# A nanobody against a Dabb family protein

An arginine stood out on one strand of the target, a Dabb family protein from Flavobacteriaceae, because it faced both an acidic and a basic side chain of the starting nanobody. The binder's CDR3 loop ran along this strand, backbone to backbone, while CDR2 rested against a helical patch.

Target sequence: MEKTNNIEEKFIHLVYFWLKHPENTNDRKAFEQAMQKFLNTTKFAHNKHFGKPAATKRPVVDDSYTYCLKVTFKDIDEHNNYQIEPAHKLFIEEAKPLWERVLIYDSEM

Starting nanobody: QVQLVESGGGLVQPGGSLRLSCAASGFTSSISTVAWFRQAPGKEREGVSWLMLIWDYETYVDSVKDRFTISRHNANNTVYLQMNMLKPEDTAIYYCAALRKGLFSRREEDYDYWGQGTQVTVSS

Computed backbone of the complex, before any changes:
């Protein structure tokens, strides 16, 4: 992977999304398109990962979510700018009709 | 702890209006979403409306969309549900609930704090 936008992983923002209808392929396409547009537009997020539950089959692995987003911030100011950015608000508007549940974990070194 | 107290229920004719209030007290700064749920006689409890507090962003179940409005007042830690064009099928006990963990959930089992409920009866 090219190192563009890669930074030290000192502040990690993790988001887990559950869709209302995870079996609906049109809903998945809509969510994925909204997320891709957001990730291509945001100015304030680094080391981005957008994925789905891995194919690991262990009882201790919680694979109940539909999608996982991970981004890294340089500092708290970048976190705050990310939260209020117009691209972020647009993503929320496009995604919220589709989601059932959203959990967020922020972790720092 | 957070305590939630609903008020504003009552008996109203079809087509009428009611405004429910949910007054919150305690450690309310950690609340991310306030929701209204309702339970009609003999039915499962269902979500009605949700307000994500960080953006004042509102969501509704389809059956009440355009008739109900969720809102809050800045000064009182109070969330309101304005119910217009009420129908007999809106008859239920209405519960206020608050989410501490996560940004949003439609699932009642994720809600950490609950009020006692207030009865709304729509009858001619």
């Amino acid at each position: 992977m090219e190192k563009t936008n890669n930074i030290e992983e000192k502040f990690i923002h993790l988001v887990y999304f559950w869709l209302k209808h995870p079996e609906n392929t049109n809903d998945r396409k809509a969510f994925e398109q909204a997320m891709q547009k957001f990730l291509n537009t945001t100015k304030f997020a680094h080391n981005k990962h957008f994925g789905k539950p891995a194919a690991t089959k262990r009882p201790v692995v919680d694979d109940s979510y539909t999608y996982c987003l991970k981004v890294t911030f340089k500092d708290i100011d970048e976190h705050n700018n990310y939260q209020i950015e117009p691209a972020h608000k647009l993503f929320i508007e496009e995604a919220k009709p589709l989601w059932e549940r959203v959990l967020i974990y922020d972790s720092e070194m | 702890q957070v305590q939630l107290v609903e008020s504003g229920g009552g008996l109203v004719q079809p087509g009428g209006s009611l405004r429910l209030s949910c007054a919150a007290s305690g450690f309310t700064s950690s609340i991310s979403t306030v929701a209204w749920f309702r339970q009609a006689p003999g039915k499962e409890r269902e979500g009605v409306s949700w307000l994500m507090l960080i953006w004042d962003y509102e969501t509704y179940v389809d059956s009440v969309k355009d008739r109900f409005t969720i809102s809050r007042h800045n000064a009182n830690n109070t969330v309101y549900l304005q119910m217009n064009m009420l129908k007999p099928e809106d008859t239920a006990i209405y519960y206020c609930a608050a989410l501490r963990k996560g940004l949003f959930s439609r699932r009642e089992e994720d809600y950490d704090y609950w009020g006692q409920g207030t009865q709304v009866t729509v009858s001619s």

None of these binders was made or tested, and all structures and binding effects were computed. Residues are numbered sequentially along each chain, not by an antibody scheme.

## CDR3 along the strand

Round 1 introduced L103V/R107Q. Binder L103 had touched target V102 and I104 and shared a backbone hydrogen bond with V102, while binder R107 had lain against target E100 and R101. In terms of predicted binding, the pair was a large step backward from the starting design. The variant could not be placed reliably on the target, and neither mutation could be blamed alone.

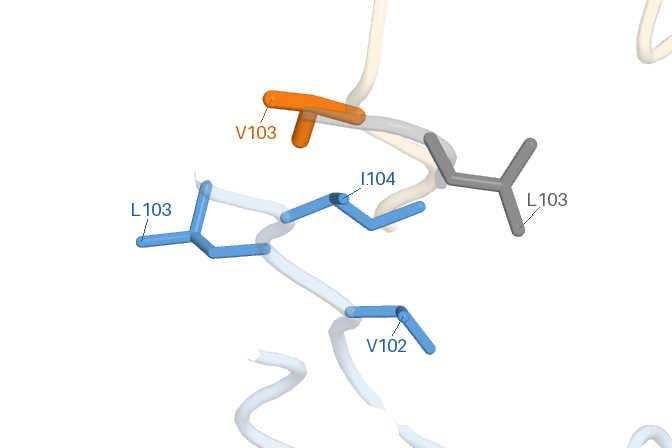
L103V laid onto the earlier pose, with the old side chain gray, the new one orange and target V102, L103 and I104 blue. The close-ups each come from a single predicted structure, whose polar contacts are dashed; only those that persist from model to model count as bonds in the text.

Round 2 tried L99I, at a CDR3 position with no lasting target contact. The mutation was predicted to be beneficial and gave the new running best. I99 made no steady contact either, but binder W55 gained a hydrogen bond to target Q83 and packing against W99 and I104, while binder L103 lost its hold on target V102. Branching nearer the backbone may have shifted how the loops sat.

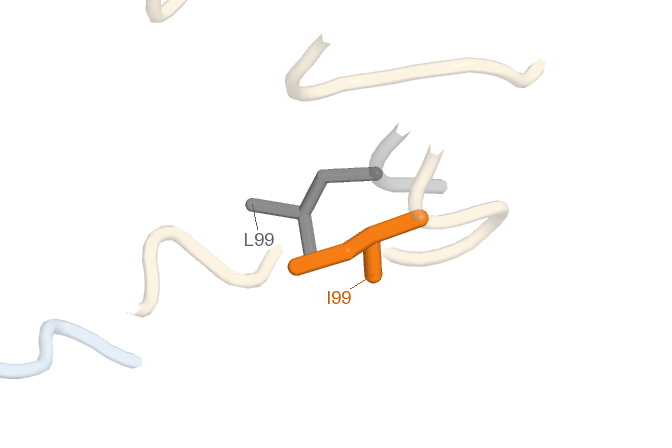
L99I, with no target residue close enough to be drawn.

## CDR2 and CDR3 around target W99

Round 3 combined Y57M/R106M. Binder Y57 had touched target K96 and W99 and hydrogen-bonded to the K96 backbone. Binder R106 had touched target K20 and E100 and bonded to the backbones of W99 and E100. With both mutations, the nanobody was expected to bind more readily, and they were carried forward.

M57 lost the hydrogen bond but added packing against target I92. M106 kept its K20 and E100 contacts without the W99 bond, and binder F104 gained packing against target V102. Removing a positive charge beside K20 may have helped, as may the wider nonpolar contact, but the two were never separated.

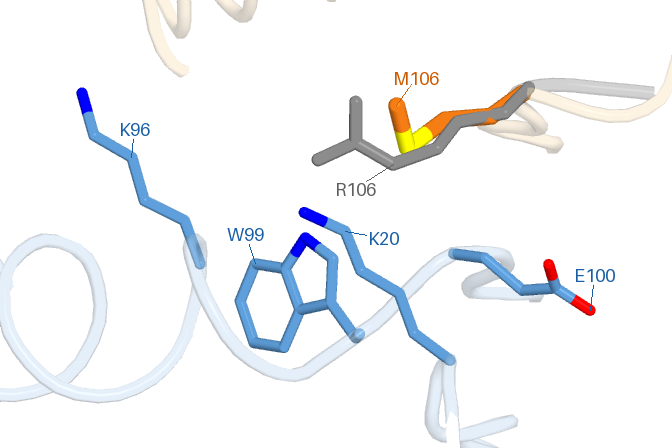
R106M with target K20, K96, W99 and E100.

Round 4 tested F104Y. Binder F104 had rested on target W99, E100 and V102, with a backbone hydrogen bond to V102. The prediction: essentially no change in binding, so F104 stayed. Tyrosine made the same contacts, suggesting that its hydroxyl was tolerated but found no partner.

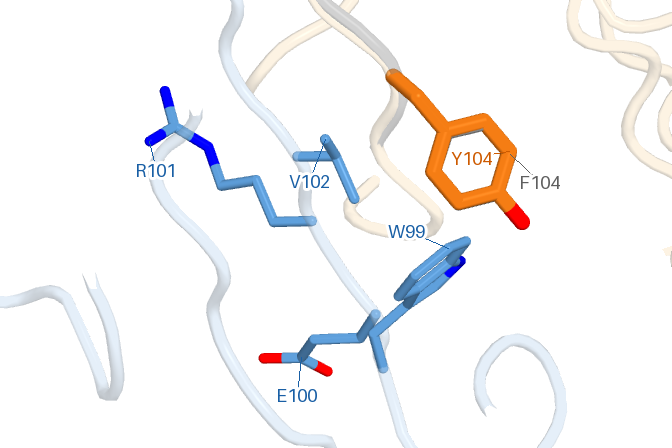
F104Y with target W99, E100, R101 and V102.

Round 5 made I54S in CDR2, where the isoleucine had no steady contact with the target. In modelled binding, this was an improvement over the running best, and it was kept. Serine gained no contact, so the interface offered no explanation.

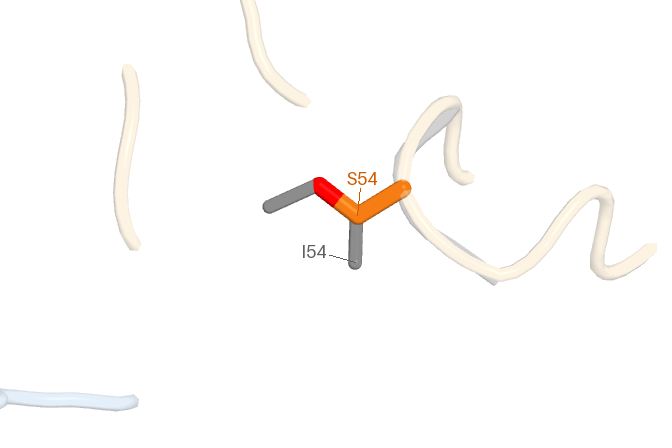
I54S, with no target residue near enough to show.

## CDR3 around target R101

Round 6 brought together F104Y/S105P/R107G. Binder F104 had sat on target W99, E100 and V102, and S105 had only grazed E100 and R101. Binder R107 had leaned on both of those and by now formed a salt bridge with E100. For predicted binding, the combination was strongly detrimental, and no dependable pose emerged. Since F104Y alone had been neutral, suspicion fell on the other two: proline restricts the backbone, while glycine loosens it and cannot form that salt bridge.

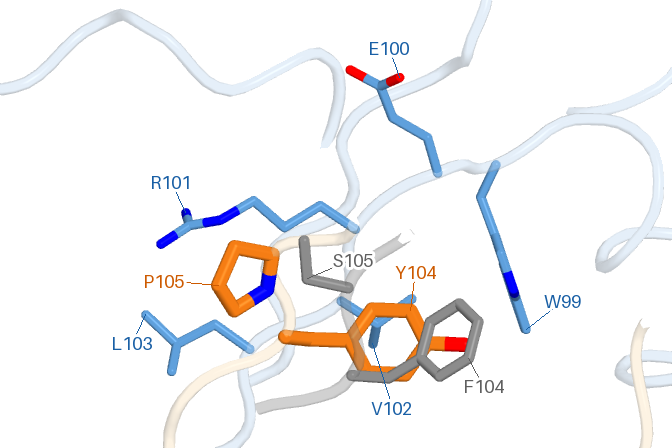
F104Y and S105P laid onto the earlier pose, beside target W99, E100, R101, V102 and L103.

Round 7 applied G102D/F104L/S105A. Binder G102 had shared a backbone hydrogen bond with target I104, and F104 and S105 had the contacts just described. This nanobody was expected to bind far less readily. Its position on the target was uncertain; losing the flexible glycine or the aromatic ring could have mattered, but no single cause was isolated.

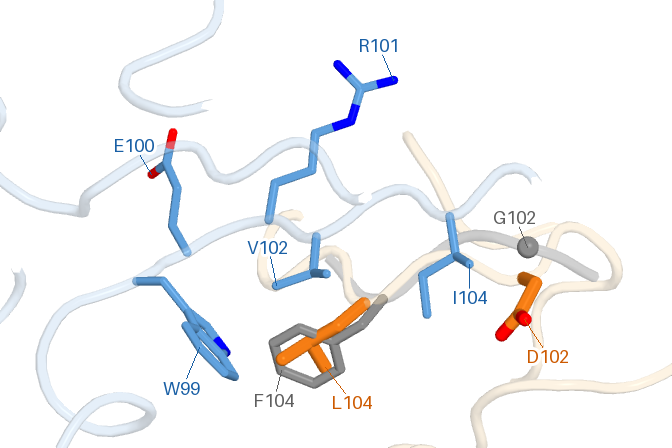
F104L and G102D with target W99, E100, R101, V102 and I104.

Round 8 tried D110F, at the binder aspartate that had formed a salt bridge with target R101. The computed result: a much worse binder. F110 and binder F104 both lay against R101, while binder R107 lost its packing against E100 and R101. An aromatic ring can stack on arginine, but here it apparently could not replace the charge pair.

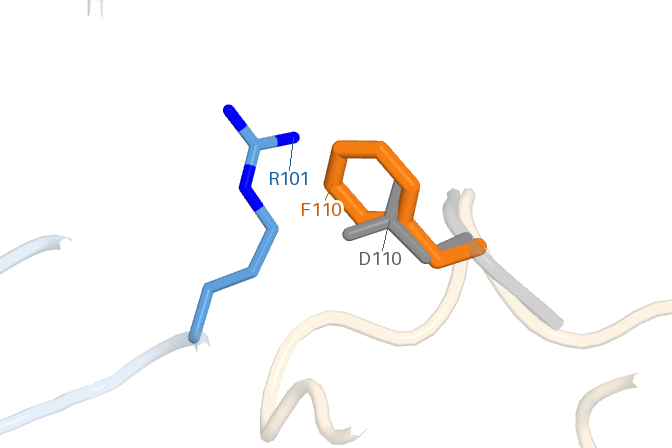
D110F with target R101.

Round 9 introduced L103D, where the binder's leucine had touched target R101 and the target's own L103. In terms of predicted binding, this was a long step backward from the running best. D103 still touched target L103 and formed a salt bridge with R101, but the bridge from binder D110 disappeared. Packing of binder F104 on V102 and of R107 on R101 went too. The new carboxylate probably competed for the arginine, disturbing a better arrangement.

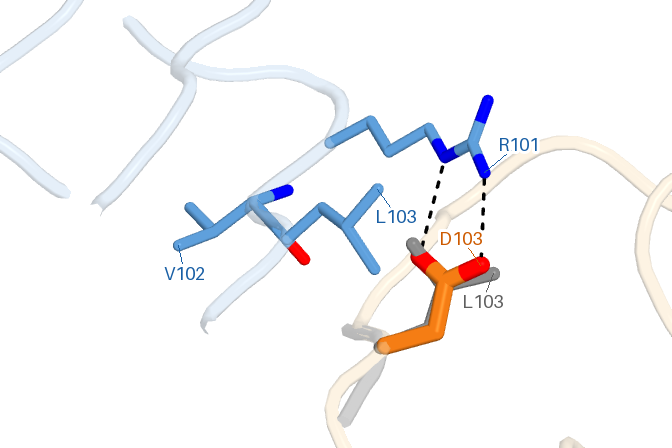
Binder L103D with target R101, V102 and L103.

Round 10 made S105N, at the binder serine that had lightly brushed target E100 and R101. For binding to the target, it was predicted to be detrimental. N105 pressed against R101, and binder R107 lost contact with that arginine. The larger side chain may have displaced useful packing, a cost that separating the two positive charges did not repay.

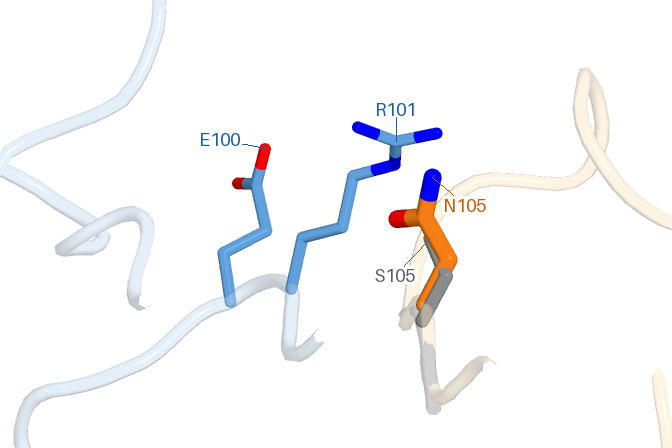
S105N with target E100 and R101.

## The surface from target K96 to I104

Round 11 tested E58T in CDR2, where binder E58 had hydrogen-bonded through its backbone to target K96. The nanobody was expected to bind about as before, and the running best stood. T58 kept the bond, as suits a contact that does not use the side chain.

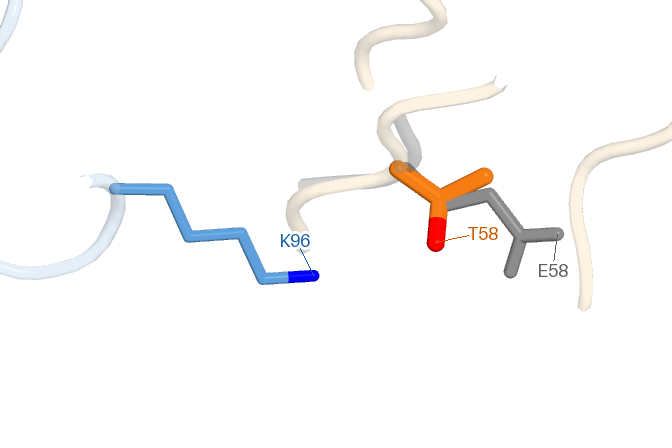
E58T with target K96.

Round 12 paired S29E/F104Y. Binder S29, in CDR1, had no stable target contact, while F104 had lain on target W99, E100 and V102. The prediction: no real change in binding, and the pair was not adopted. E29 found no steady partner, and Y104 again reproduced the phenylalanine's contacts.

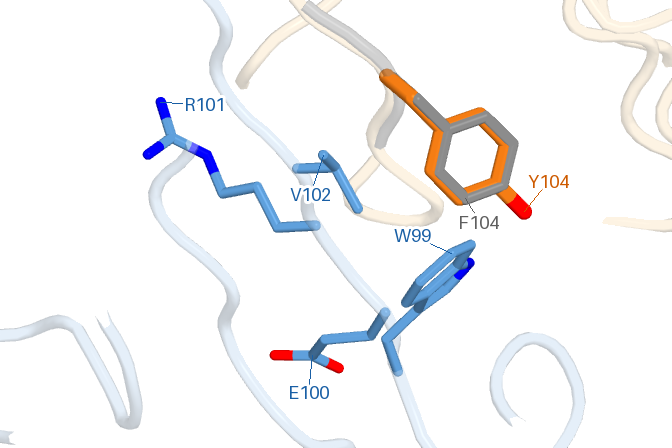
F104Y beside target W99, E100, R101 and V102.

Round 13 tried F104V, replacing that same ring on target W99, E100 and V102. In modelled binding, it was a step backward from the running best. Valine kept the backbone bond to V102 but packed only against W99. Binder W55 lost its contacts with target Q83, H88 and I104, although binder M52 reached W99 and M57 reached E93. A large ring at position 104 seemed to help seat CDR2 as well as cover the strand.

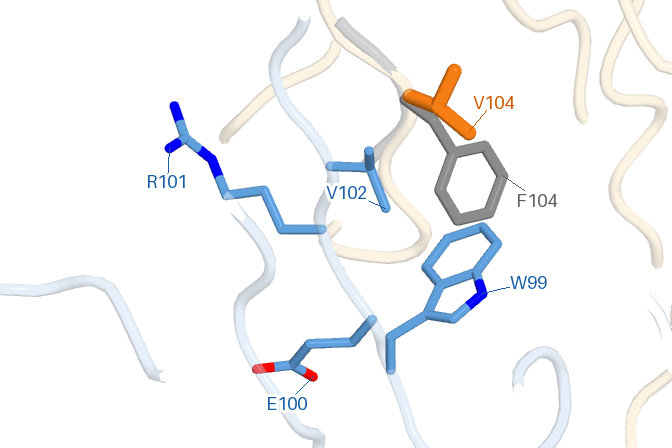
F104V with target W99, E100, R101 and V102.

Round 14 made D110G, returning to the binder's salt bridge with target R101. The mutation was computed to be severely detrimental, and it left no trustworthy pose. Both a bulky and a minimal replacement had now fared badly, which pointed to the carboxylate as the feature that mattered.

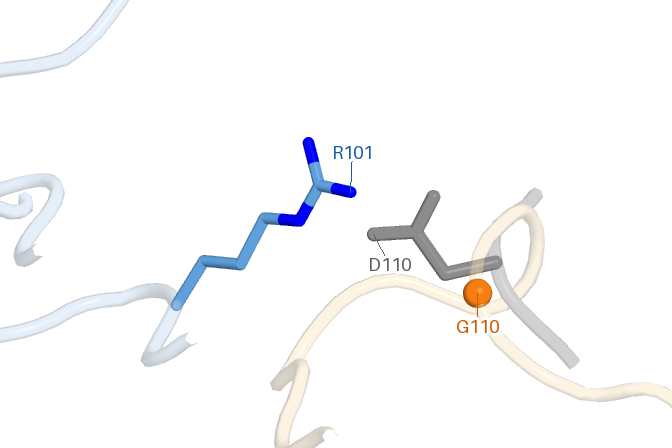
D110G with target R101.

Round 15 combined S32G/E58T/F104Y. Binder S32, in CDR1, had no persistent target contact, E58 had its backbone bond to target K96, and F104 had covered W99, E100 and V102. The nanobody was now predicted to bind more readily and became the running best. G32 made no steady contact, and T58 and Y104 preserved the old ones, so the contacts did not explain the gain. E58T and F104Y had each been neutral alone, suggesting either S32G or a combined effect, but S32G was never tried by itself.

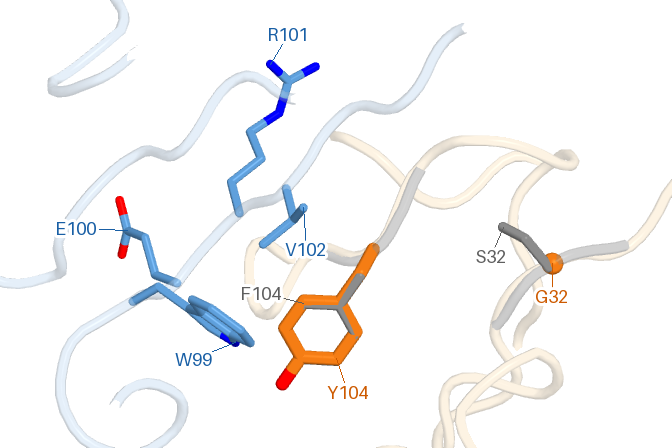
F104Y and S32G with target W99, E100, R101 and V102.

Round 16 introduced G102T, where the binder's glycine had bonded backbone to backbone with target I104. The modelled result: a worse binder. T102 kept that bond, so lost contact was not the evident cause. Perhaps the loop needed a backbone shape that glycine adopts more easily.

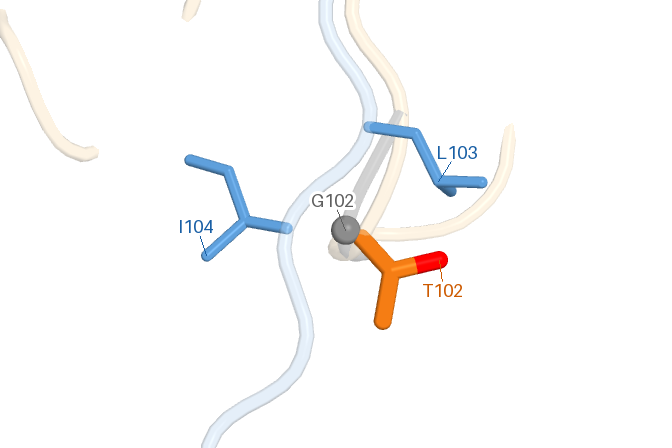
G102T with target L103 and I104.

## The whole interface

The best design came from round 15 and carried S32G/I54S/Y57M/E58T/L99I/F104Y/R106M. It was predicted to bind far better than the start, with a confidently modelled interface.

Final nanobody: QVQLVESGGGLVQPGGSLRLSCAASGFTSSIGTVAWFRQAPGKEREGVSWLMLSWDMTTYVDSVKDRFTISRHNANNTVYLQMNMLKPEDTAIYYCAAIRKGLYSMREEDYDYWGQGTQVTVSS

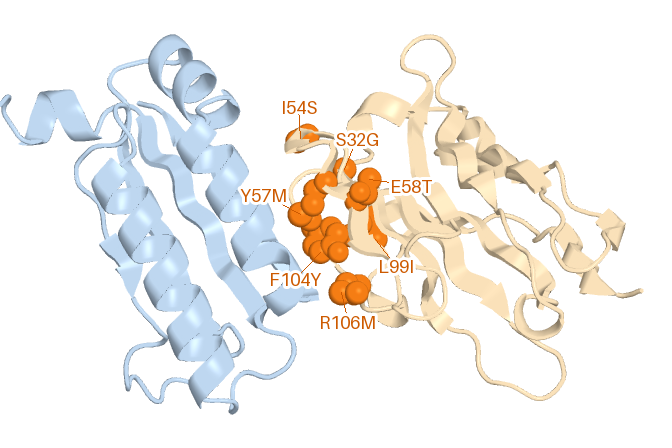
The final complex, with the target pale blue, the binder pale orange and side chains that differ from the start as orange spheres.

The predictions favored a CDR3 whose backbone paired with the target strand, joining binder positions 102, 104 and 106 to target I104, V102 and E100. Within that loop they favored glycine at 102, leucine at 103, an aromatic ring at 104 and a small serine at 105. Binder D110 and R107 supplied the opposite charges for target R101 and E100.

In CDR2, the favored design set W55 against target H88, I92, W99 and I104, with a hydrogen bond to Q83, and accepted either glutamate or threonine at 58. Flexible, nonpolar methionines at binder 57 and 106 were favored as a pair. Positions without steady contact also repaid attention, as L99I and I54S showed.

The predictions argued against removing the acid at binder 110, adding a rival acid at 103, shrinking 104 to valine, or enlarging 102 or 105. Both variants that replaced R107 also fared badly, though each carried other mutations.